# Reading a Nanobody Interface on a NifU-Family Protein, One Substitution at a Time

## The chemical problem

The target is a SUF system NifU family Fe-S cluster assembly protein from *Deinococcus*, possibly one domain of it. Proteins of this family help assemble iron-sulfur clusters.

Target sequence: MLPESLAREIIASHQQRPRNVGPQPQAAHAERANPGCGDQVEVWAGQDGERLKLSFSGKGCAISQASASLMTVLLSGKTPQEAQVLAGQFRAMVLGEAAPAPELGDLAALSGVSRLLSRRRCALLAWDALEDALQQA

The site poses a mixed problem. The target's N-terminal residues M1, L2 and P3, with L6, A7 and I10 of the helix that follows, offer a greasy surface. Nearby, A108 and A109 add small nonpolar patches, and P100 and P102 sit in or beside a loop. Set among these are two acids, E9 and D106. A binder must cover the greasy parts without burying charge badly beside the acids.

The binder is a nanobody, numbered here sequentially along its chain.

Starting binder sequence: EVQLVESGGGLVQPGGSLRLSCAASDYTLSNYYVGWYRQAPGKGREFVAAISQLAITVYADSVKGRFTISRDNSKNTVYLQMNSLRAEDTAVYYCAAVAILGGEFDYWGQGTQVTVSS

Backbone model:
């Protein structure tokens, strides 16, 4: 089995060097904050044809920021329908309702958050913002 | 048959370098986490380095700063660049692939011998 340090390094990398950071002009966007912990994420759901081009900005704990960064990497290039399927798989993993699906890739590094309710909220923050943004289209 | 194939092993002097390759012929390696392991005679298999699907890397303490793992998805290949080789790096090196982080490895290579000797 791969060492557990790989999961920690995935999270640290996305926290310290987030991907797809910054606003997108004219894209649908939404903001979510986590009550009581100071986490904040804004997500832009741009599109190139029928395929998403996601970006985000925010501040907060390693989990919320890494989840946002990983989300933008996984879902950019997907259709909104594909993104909804993957988001459902991610939510199921975070809620402890299913093992990580292979399609989630590096998001599986977040599988341990299911053990703590506060970490679950952090992990889902960007995904809730994405859902809000996609409803505006 | 699905296989991982290691190459690039050989005999090298201390301080030298080798580059190992791990290639897949029958499936897309870019969908996998890949690890390098090594086994010296009379010892258990030990972790060397791993790379995630999105190129996040981790190393055993004994090789940090000397070894670099990388991937080239256009060539369906993962590399291990080994610099500043030492006698204790002598081992058979295996690559292994797994689709799910934290799962059992789906595939292992047959191994390639690295020998560091003066």
């Amino acid at each position: 089995m791969l060492p557990e340090s790989l999961a920690r390094e995935i999270i640290a990398s996305h926290q310290q060097r987030p991907r797809n950071v910054g606003p997108q002009p004219q894209a649908a966007h939404a903001e979510r904050a986590n009550p009581g912990c100071g986490d904040q994420v804004e997500v832009w759901a741009g599109q190139d044809g029928e395929r998403l081009k996601l970006s985000f900005s925010g501040k907060g704990c390693a989990i919320s920021q890494a989840s946002a960064s990983l989300m933008t990497v996984l879902l950019s290039g997907k259709t909104p329908q594909e993104a909804q399927v993957l988001a459902g798989q991610f939510r199921a993993m975070v809620l402890g309702e299913a093992a990580p699906a292979p399609e989630l890739g590096d998001l599986a590094a977040l599988s341990g958050v299911s053990r703590l309710l506060s970490r679950r909220r952090c992990a889902l923050l960007a995904w809730d913002a994405l859902e809000d943004a996609l409803q505006q289209a | 048959e699905v296989q991982l194939v290691e190459s690039g092993g050989g005999l090298v002097q201390p301080g030298g370098s080798l580059r190992l390759s791990c290639a897949a012929s029958d499936y897309t390696l870019s969908n996998y986490y890949v690890g390098w392991y090594r086994q010296a005679p009379g010892k258990g298999r030990e972790f060397v380095a791993a790379i995630s699907q999105l190129a996040i890397t981790v190393y055993a303490d004994s090789v940090k700063g000397r070894f670099t793992i990388s991937r080239d998805n256009s060539k369906n290949t993962v590399y291990l660049q080994m610099n500043s080789l030492r006698a204790e790096d002598t081992a058979v090196y295996y690559c292994a692939a797994v689709a799910i982080l934290g799962g059992e490895f789906d595939y292992w290579g047959q191994g390639t011998q690295v020998t560091v000797s003066s």

In the starting model, CDR1 contributes Y33, CDR2 contributes S52, L54, I56 and V58, and CDR3 contributes V98, I100, L101 and F105. Framework residues Y37 and F47 reach the target's M1 and P3. The structures and outcomes below all come from computation; none has been measured in a laboratory.

Each variant changes the working design, the best design so far. Try to guess each outcome from the heading before reading on.

## 1. T57K

For this binder, T57K is predicted to be binding-neutral. Position 57 is in CDR2, at the edge of the interface, where T57 only grazes the target's E9. K57 does the same. A lysine near an acid might suggest a salt bridge, but the model shows none, which probably explains why the added charge changes so little. The working design stays as it was.

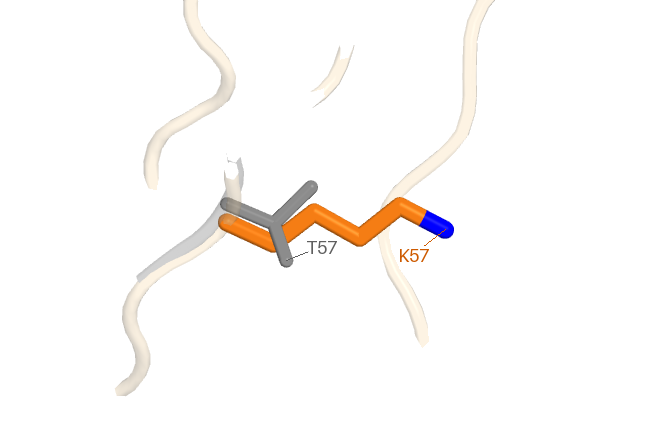
The original T57 side chain is gray and the new K57 is orange; target residues would be blue, but none is close enough to be drawn. The close-ups each come from a single predicted structure, whose polar contacts are dashed; the discussion ignores those that don't recur across predictions.

## 2. G103N

G103N appears inconsequential for binding in the model. G103 is in CDR3 and lightly touches the target's M1, as does N103. Elsewhere, the backbones of binder residues Q53 and L54 gain hydrogen bonds to the target's D106, while L101 moves its contact from the target's L6 to L2. These shifts may simply offset one another. The working design is unchanged.

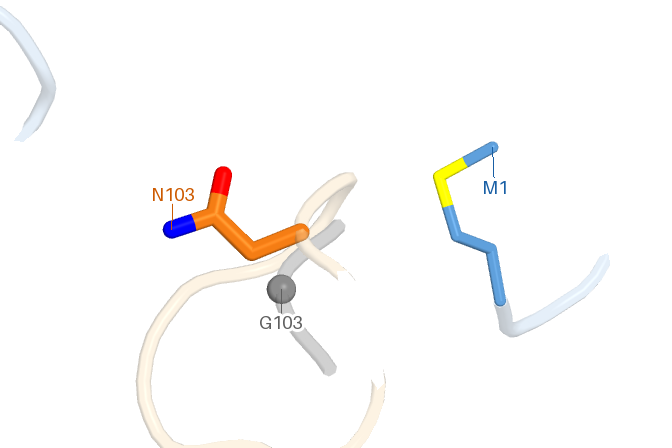
G103N in close-up, with the target's M1.

## 3. S52Q

If the binder undergoes S52Q, its complex with the target is predicted to form far less readily. S52, in CDR2, is a small residue that hydrogen-bonds to the target's D106. With Q52, the model no longer settles on a trustworthy placement, so there are no new contacts to interpret. Glutamine can also hydrogen-bond, so its greater size is the likelier problem. S52 is kept.

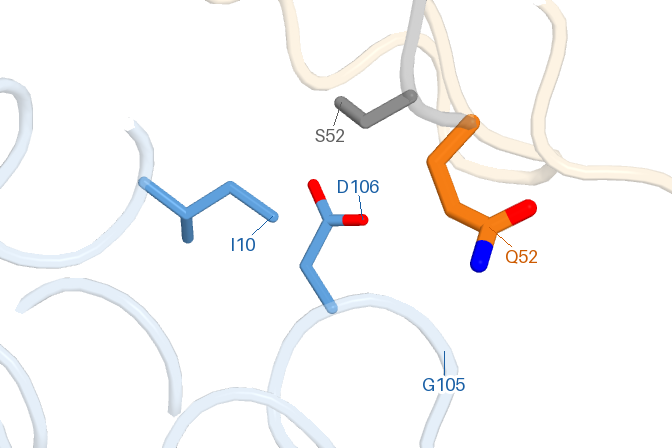
S52Q in close-up, with the target's I10, G105 and D106.

## 4. S52K

For this binder, S52K is predicted to hinder binding strongly. The same CDR2 serine, with its hydrogen bond to the target's D106, is now replaced by a long, positively charged side chain. Opposite charges attract, so lysine could look promising here, yet the model again finds no reliable arrangement. As with glutamine, bulk is a plausible reason. The working design still carries S52.

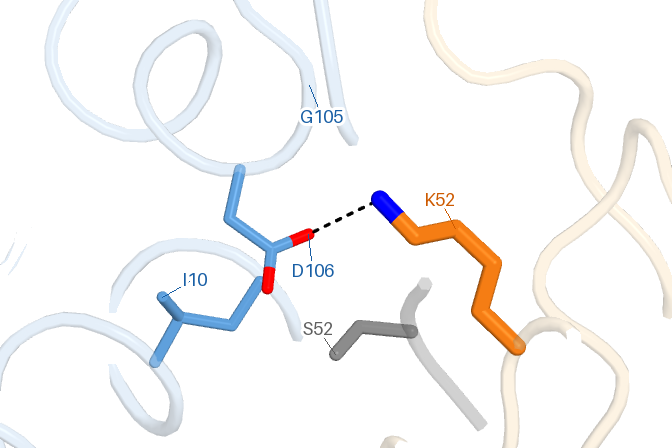
S52K in close-up, with the target's I10, G105 and D106.

## 5. F105R

F105R appears strongly detrimental to binding in the model. F105, near the end of CDR3, lies against the target's M1 and L2. R105 makes no lasting contact, and the losses spread: Y33 and Y37 each give up a hydrogen bond, to the target's D106 and to the backbone of M1, and F47 leaves P3. A few new contacts appear, including one from V98 to M1. A charged side chain probably suits this greasy area poorly. F105 remains.

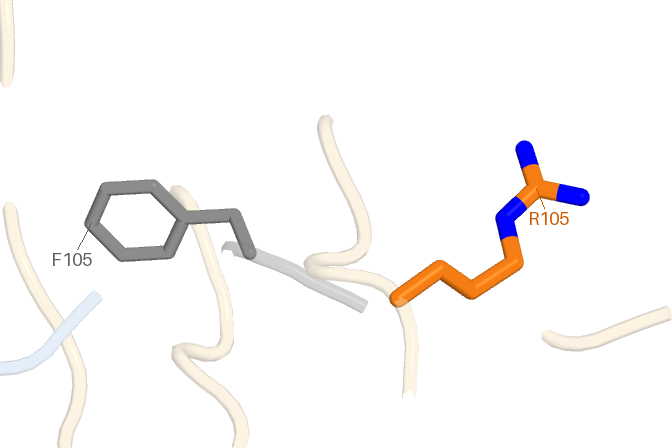
F105R in close-up, with the old binder laid onto the new pose and no target residue close enough to be drawn.

## 6. L101V

If the binder undergoes L101V, its complex with the target is expected to form far less readily. L101, in CDR3, covers the target's L6, A7, A108 and A109. V101 is still nonpolar but shorter, and it only brushes A7 and A108. Binder residue I100 also loses P102. New hydrogen bonds from Q53 and L54 to the target's D106 do not rescue the prediction. The likely cost is lost greasy contact. L101 stays.

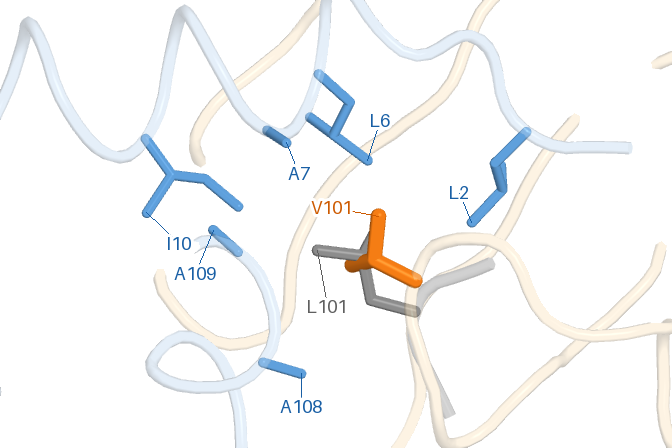
L101V in close-up, with the target's L2, L6, A7, I10, A108 and A109.

## 7. G35F

For this binder, G35F is predicted to hinder binding strongly. G35, at the end of CDR1, has no side chain beyond a hydrogen and just touches the target's L2. F35 introduces a large aromatic ring, and the model cannot place the complex with confidence. Greasy chemistry alone would suit L2, so the probable difficulty is room. The glycine is retained.

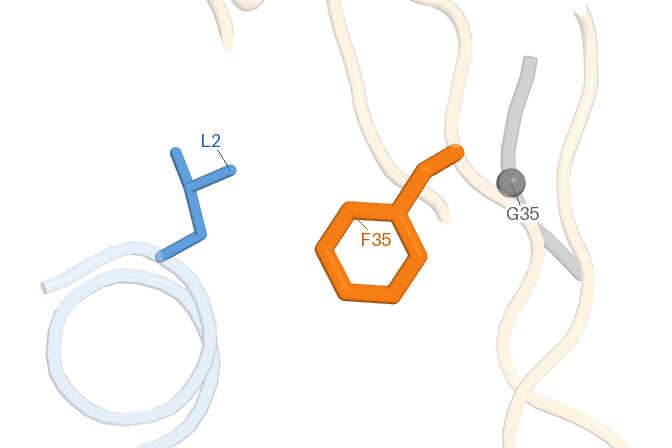
G35F in close-up, with the target's L2.

## 8. F105A

F105A appears inconsequential for binding in the model. The ring that covers the target's M1 and L2 is gone, and A105 makes no lasting contact of its own. Meanwhile, the backbones of Q53 and L54 gain hydrogen bonds to the target's D106, and V58 reaches E9, which may compensate. Compared with F105R, this suggests that losing the ring is tolerable here, while introducing a charge is not. The working design keeps F105.

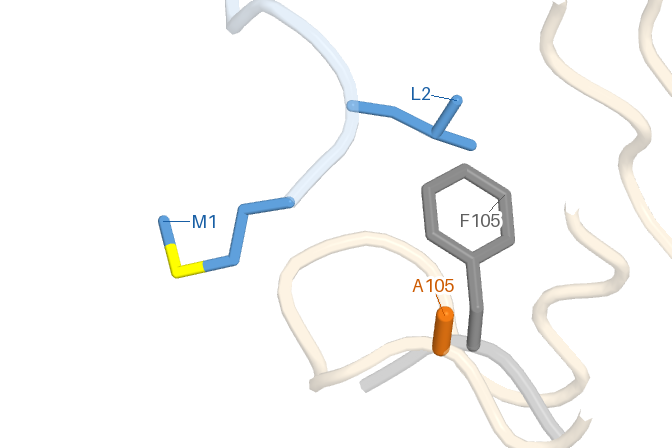
F105A in close-up, with the target's M1 and L2.

## 9. Q53V

If the binder undergoes Q53V, its complex with the target is predicted to form more readily. Q53, in CDR2, skims the target's P102, G105 and D106. In the variant, the backbones of V53 and L54 both hydrogen-bond to D106, S52 meets L6, and V58 meets E9, though L101 loses L6. The same backbone bonds appeared in G103N and F105A without a gain, so they are not a full explanation. Replacing a polar side chain with a compact greasy one may help. Q53V enters the working design.

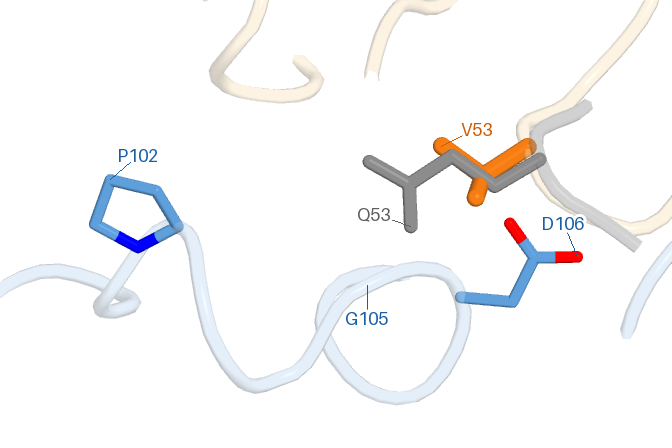
Q53V in close-up, with the target's P102, G105 and D106.

## 10. V98M

For this binder, V98M is predicted to hinder binding. V98, in CDR3, rests against the target's L2, and M98 does too. Both side chains are nonpolar, and no other contact is recorded as changing, so the contacts do not explain the decline. Methionine's longer, more flexible chain may fit less comfortably, but that is only a guess. V98 is kept.

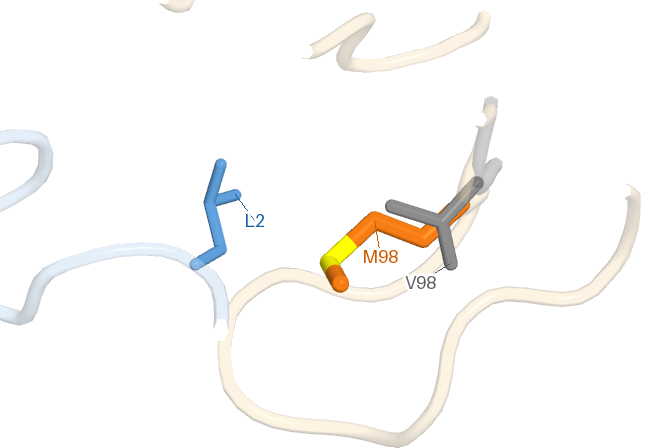
V98M in close-up, with the target's L2.

## 11. G103Y

G103Y appears beneficial to binding in the model. G103 lightly touches the target's M1; Y103 keeps that and adds light contact with A99 and P100. Nearby, I100 now also lies against P100, and L101 regains L6. A large aromatic side chain can cover more of this loop than glycine can, which plausibly accounts for the gain. G103Y joins Q53V in the working design.

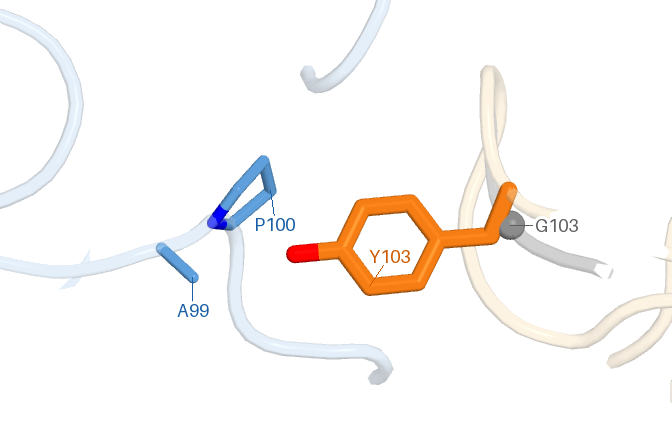
G103Y in close-up, with the target's A99 and P100.

## 12. F105L

If the binder undergoes F105L, its complex with the target is predicted to form about as readily. F105 covers the target's M1 and L2, whereas L105 covers only L2. Binder residue Y37 picks up L2 as V98 lets it go. Leucine remains greasy, which may be enough at a position where alanine was also tolerated. The working design does not change.

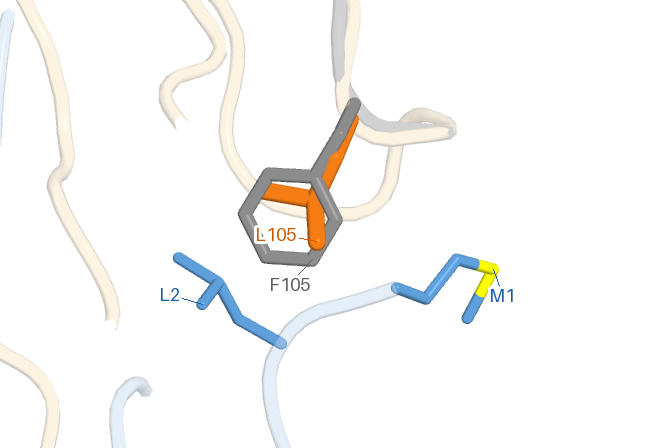
F105L in close-up, with the target's M1 and L2.

## 13. Y103F

For this binder, Y103F is predicted to hinder binding. This CDR3 substitution removes only the hydroxyl from the newly installed tyrosine. F103 still lightly touches the target's M1, A99 and P100, and Y33 even gains a hydrogen bond to D106. The contacts therefore give no reason for the decline; a role for the hydroxyl is possible but not shown. Y103 stays.

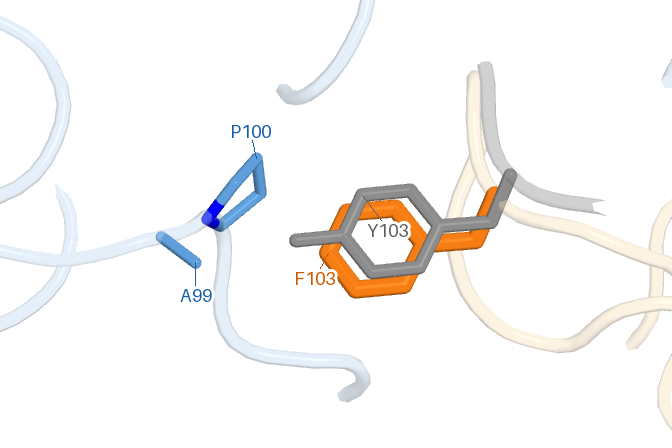
Y103F in close-up, with the target's A99 and P100.

## 14. Y33F

Y33F appears beneficial to binding in the model. Y33, in CDR1, lies against the target's L2 and L6 and hydrogen-bonds to the backbone of G105. F33 gives up that bond and L6 but keeps L2 and now rests against G105 and D106. V98 loses L2. The inference is that an aromatic ring matters more here than its hydroxyl. Y33F joins Q53V and G103Y in the working design.

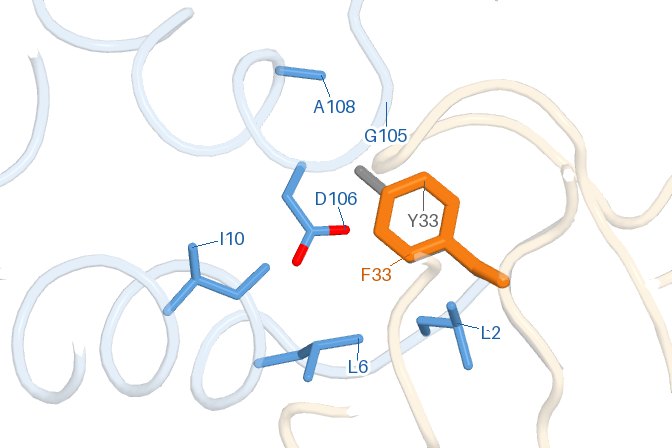
Y33F in close-up, with the target's L2, L6, I10, G105, D106 and A108.

## 15. L101T

If the binder undergoes L101T, its complex with the target is expected to form far less readily. In the working design, L101 covers the target's L2, L6, A7, A108 and A109; T101 holds only A108. F33 exchanges D106 for L6, and E104 loses M1, while V53 gains G105 and V98 gains L2. Threonine is smaller and more polar than leucine, a poor exchange on a greasy patch. L101 remains.

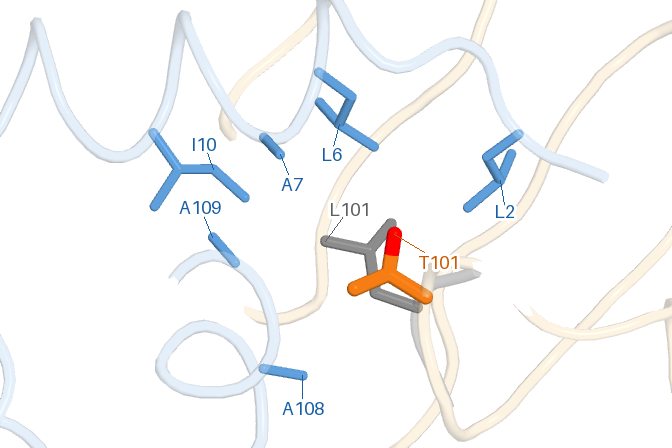
L101T in close-up, with the target's L2, L6, A7, I10, A108 and A109.

## 16. I100G

For this binder, I100G is predicted to hinder binding. I100, in CDR3, covers the target's P100 and P102. G100 has no side chain with which to do so and makes no lasting contact. Its neighbor A99 takes up P102, and V98 returns to L2, but these gains do not make up the difference. Loss of greasy surface is the likely reason. I100 is kept.

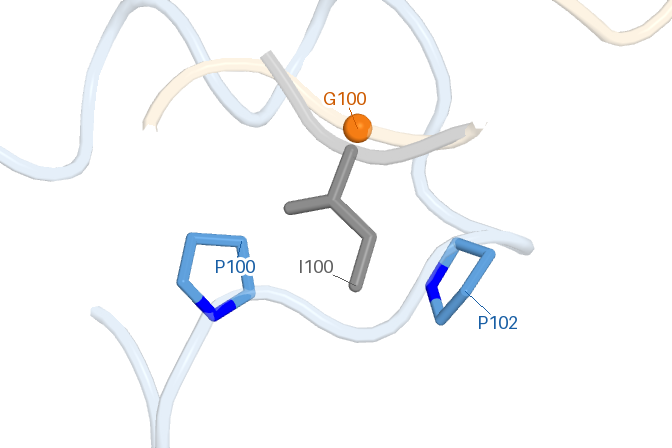
I100G in close-up, with the target's P100 and P102.

## 17. Y103L

Y103L appears inconsequential for binding in the model. L103 keeps a light touch on the target's M1 but loses A99 and P100. Leucine lacks tyrosine's hydroxyl, just as phenylalanine does, yet Y103F was predicted to do worse. A missing hydroxyl alone therefore cannot explain both results, and the contacts do not settle the matter. Y103 stays in the working design.

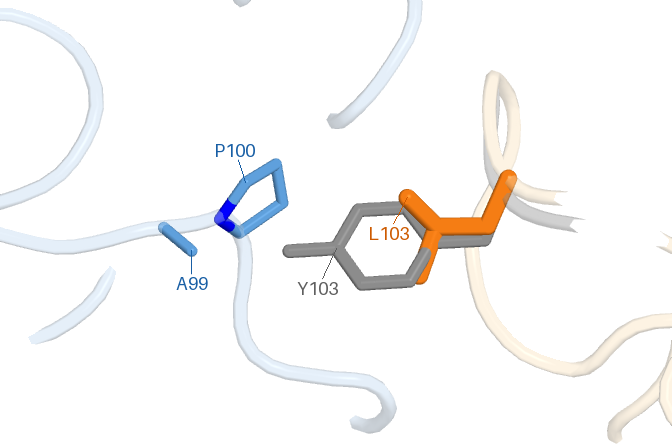
Y103L in close-up, with the target's A99 and P100.

## 18. S52D

If the binder undergoes S52D, its complex with the target is predicted to form far less readily. S52 lies against the target's I10 and hydrogen-bonds to D106. D52 touches L6, I10 and D106, but brings one negative charge close to another. V53 and L54 also lose their backbone hydrogen bonds to D106. Repulsion between the two acids is the natural inference. S52 remains.

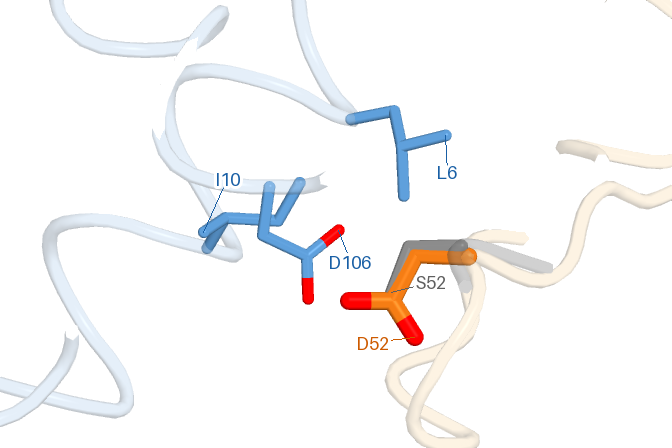
S52D in close-up, with the target's L6, I10 and D106.

## The final design

The best design carries Q53V, G103Y and Y33F, and is predicted to bind far better than the starting binder. The model is confident in its interface.

Final binder sequence: EVQLVESGGGLVQPGGSLRLSCAASDYTLSNYFVGWYRQAPGKGREFVAAISVLAITVYADSVKGRFTISRDNSKNTVYLQMNSLRAEDTAVYYCAAVAILGYEFDYWGQGTQVTVSS

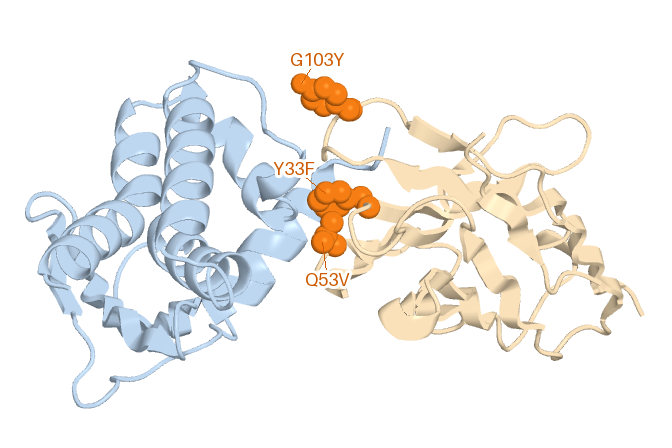
The whole final complex, with the target in pale blue, the binder in pale orange, and the side chains that differ from the start as orange spheres.

## What this target wants from a binder

The predictions favor a greasy CDR3 centered on L101, which covers the target's L2, L6, A7, A108 and A109. Both valine and threonine fall far short there, so leucine's full size seems to matter. I100 supports it against P100 and P102, and glycine is a poor substitute.

Beside the target's D106, they favor a small, uncharged residue at position 52. Glutamine, lysine and aspartate all fare far worse, so neither extra length nor either charge looks welcome. Next door, valine at 53 is preferred to glutamine, though the reason is less certain.

At position 33, phenylalanine is favored over tyrosine: a ring without a hydroxyl. At 103, tyrosine improves on glycine, but leucine ranks about level with tyrosine while phenylalanine ranks lower, so no simple rule holds. Position 105 accepts phenylalanine, leucine or alanine, but not arginine. Position 35 is best left as glycine, and 98 as valine. Position 57 tolerates lysine with no evident benefit.

Y37, F47, L54, I56 and V58 also touch the target in the final model, but no variant tests them, so their importance remains open. One caution applies throughout: new hydrogen bonds to D106 appeared in variants that gained, stalled and failed, so counting them is a poor substitute for asking whether the greasy core is still covered.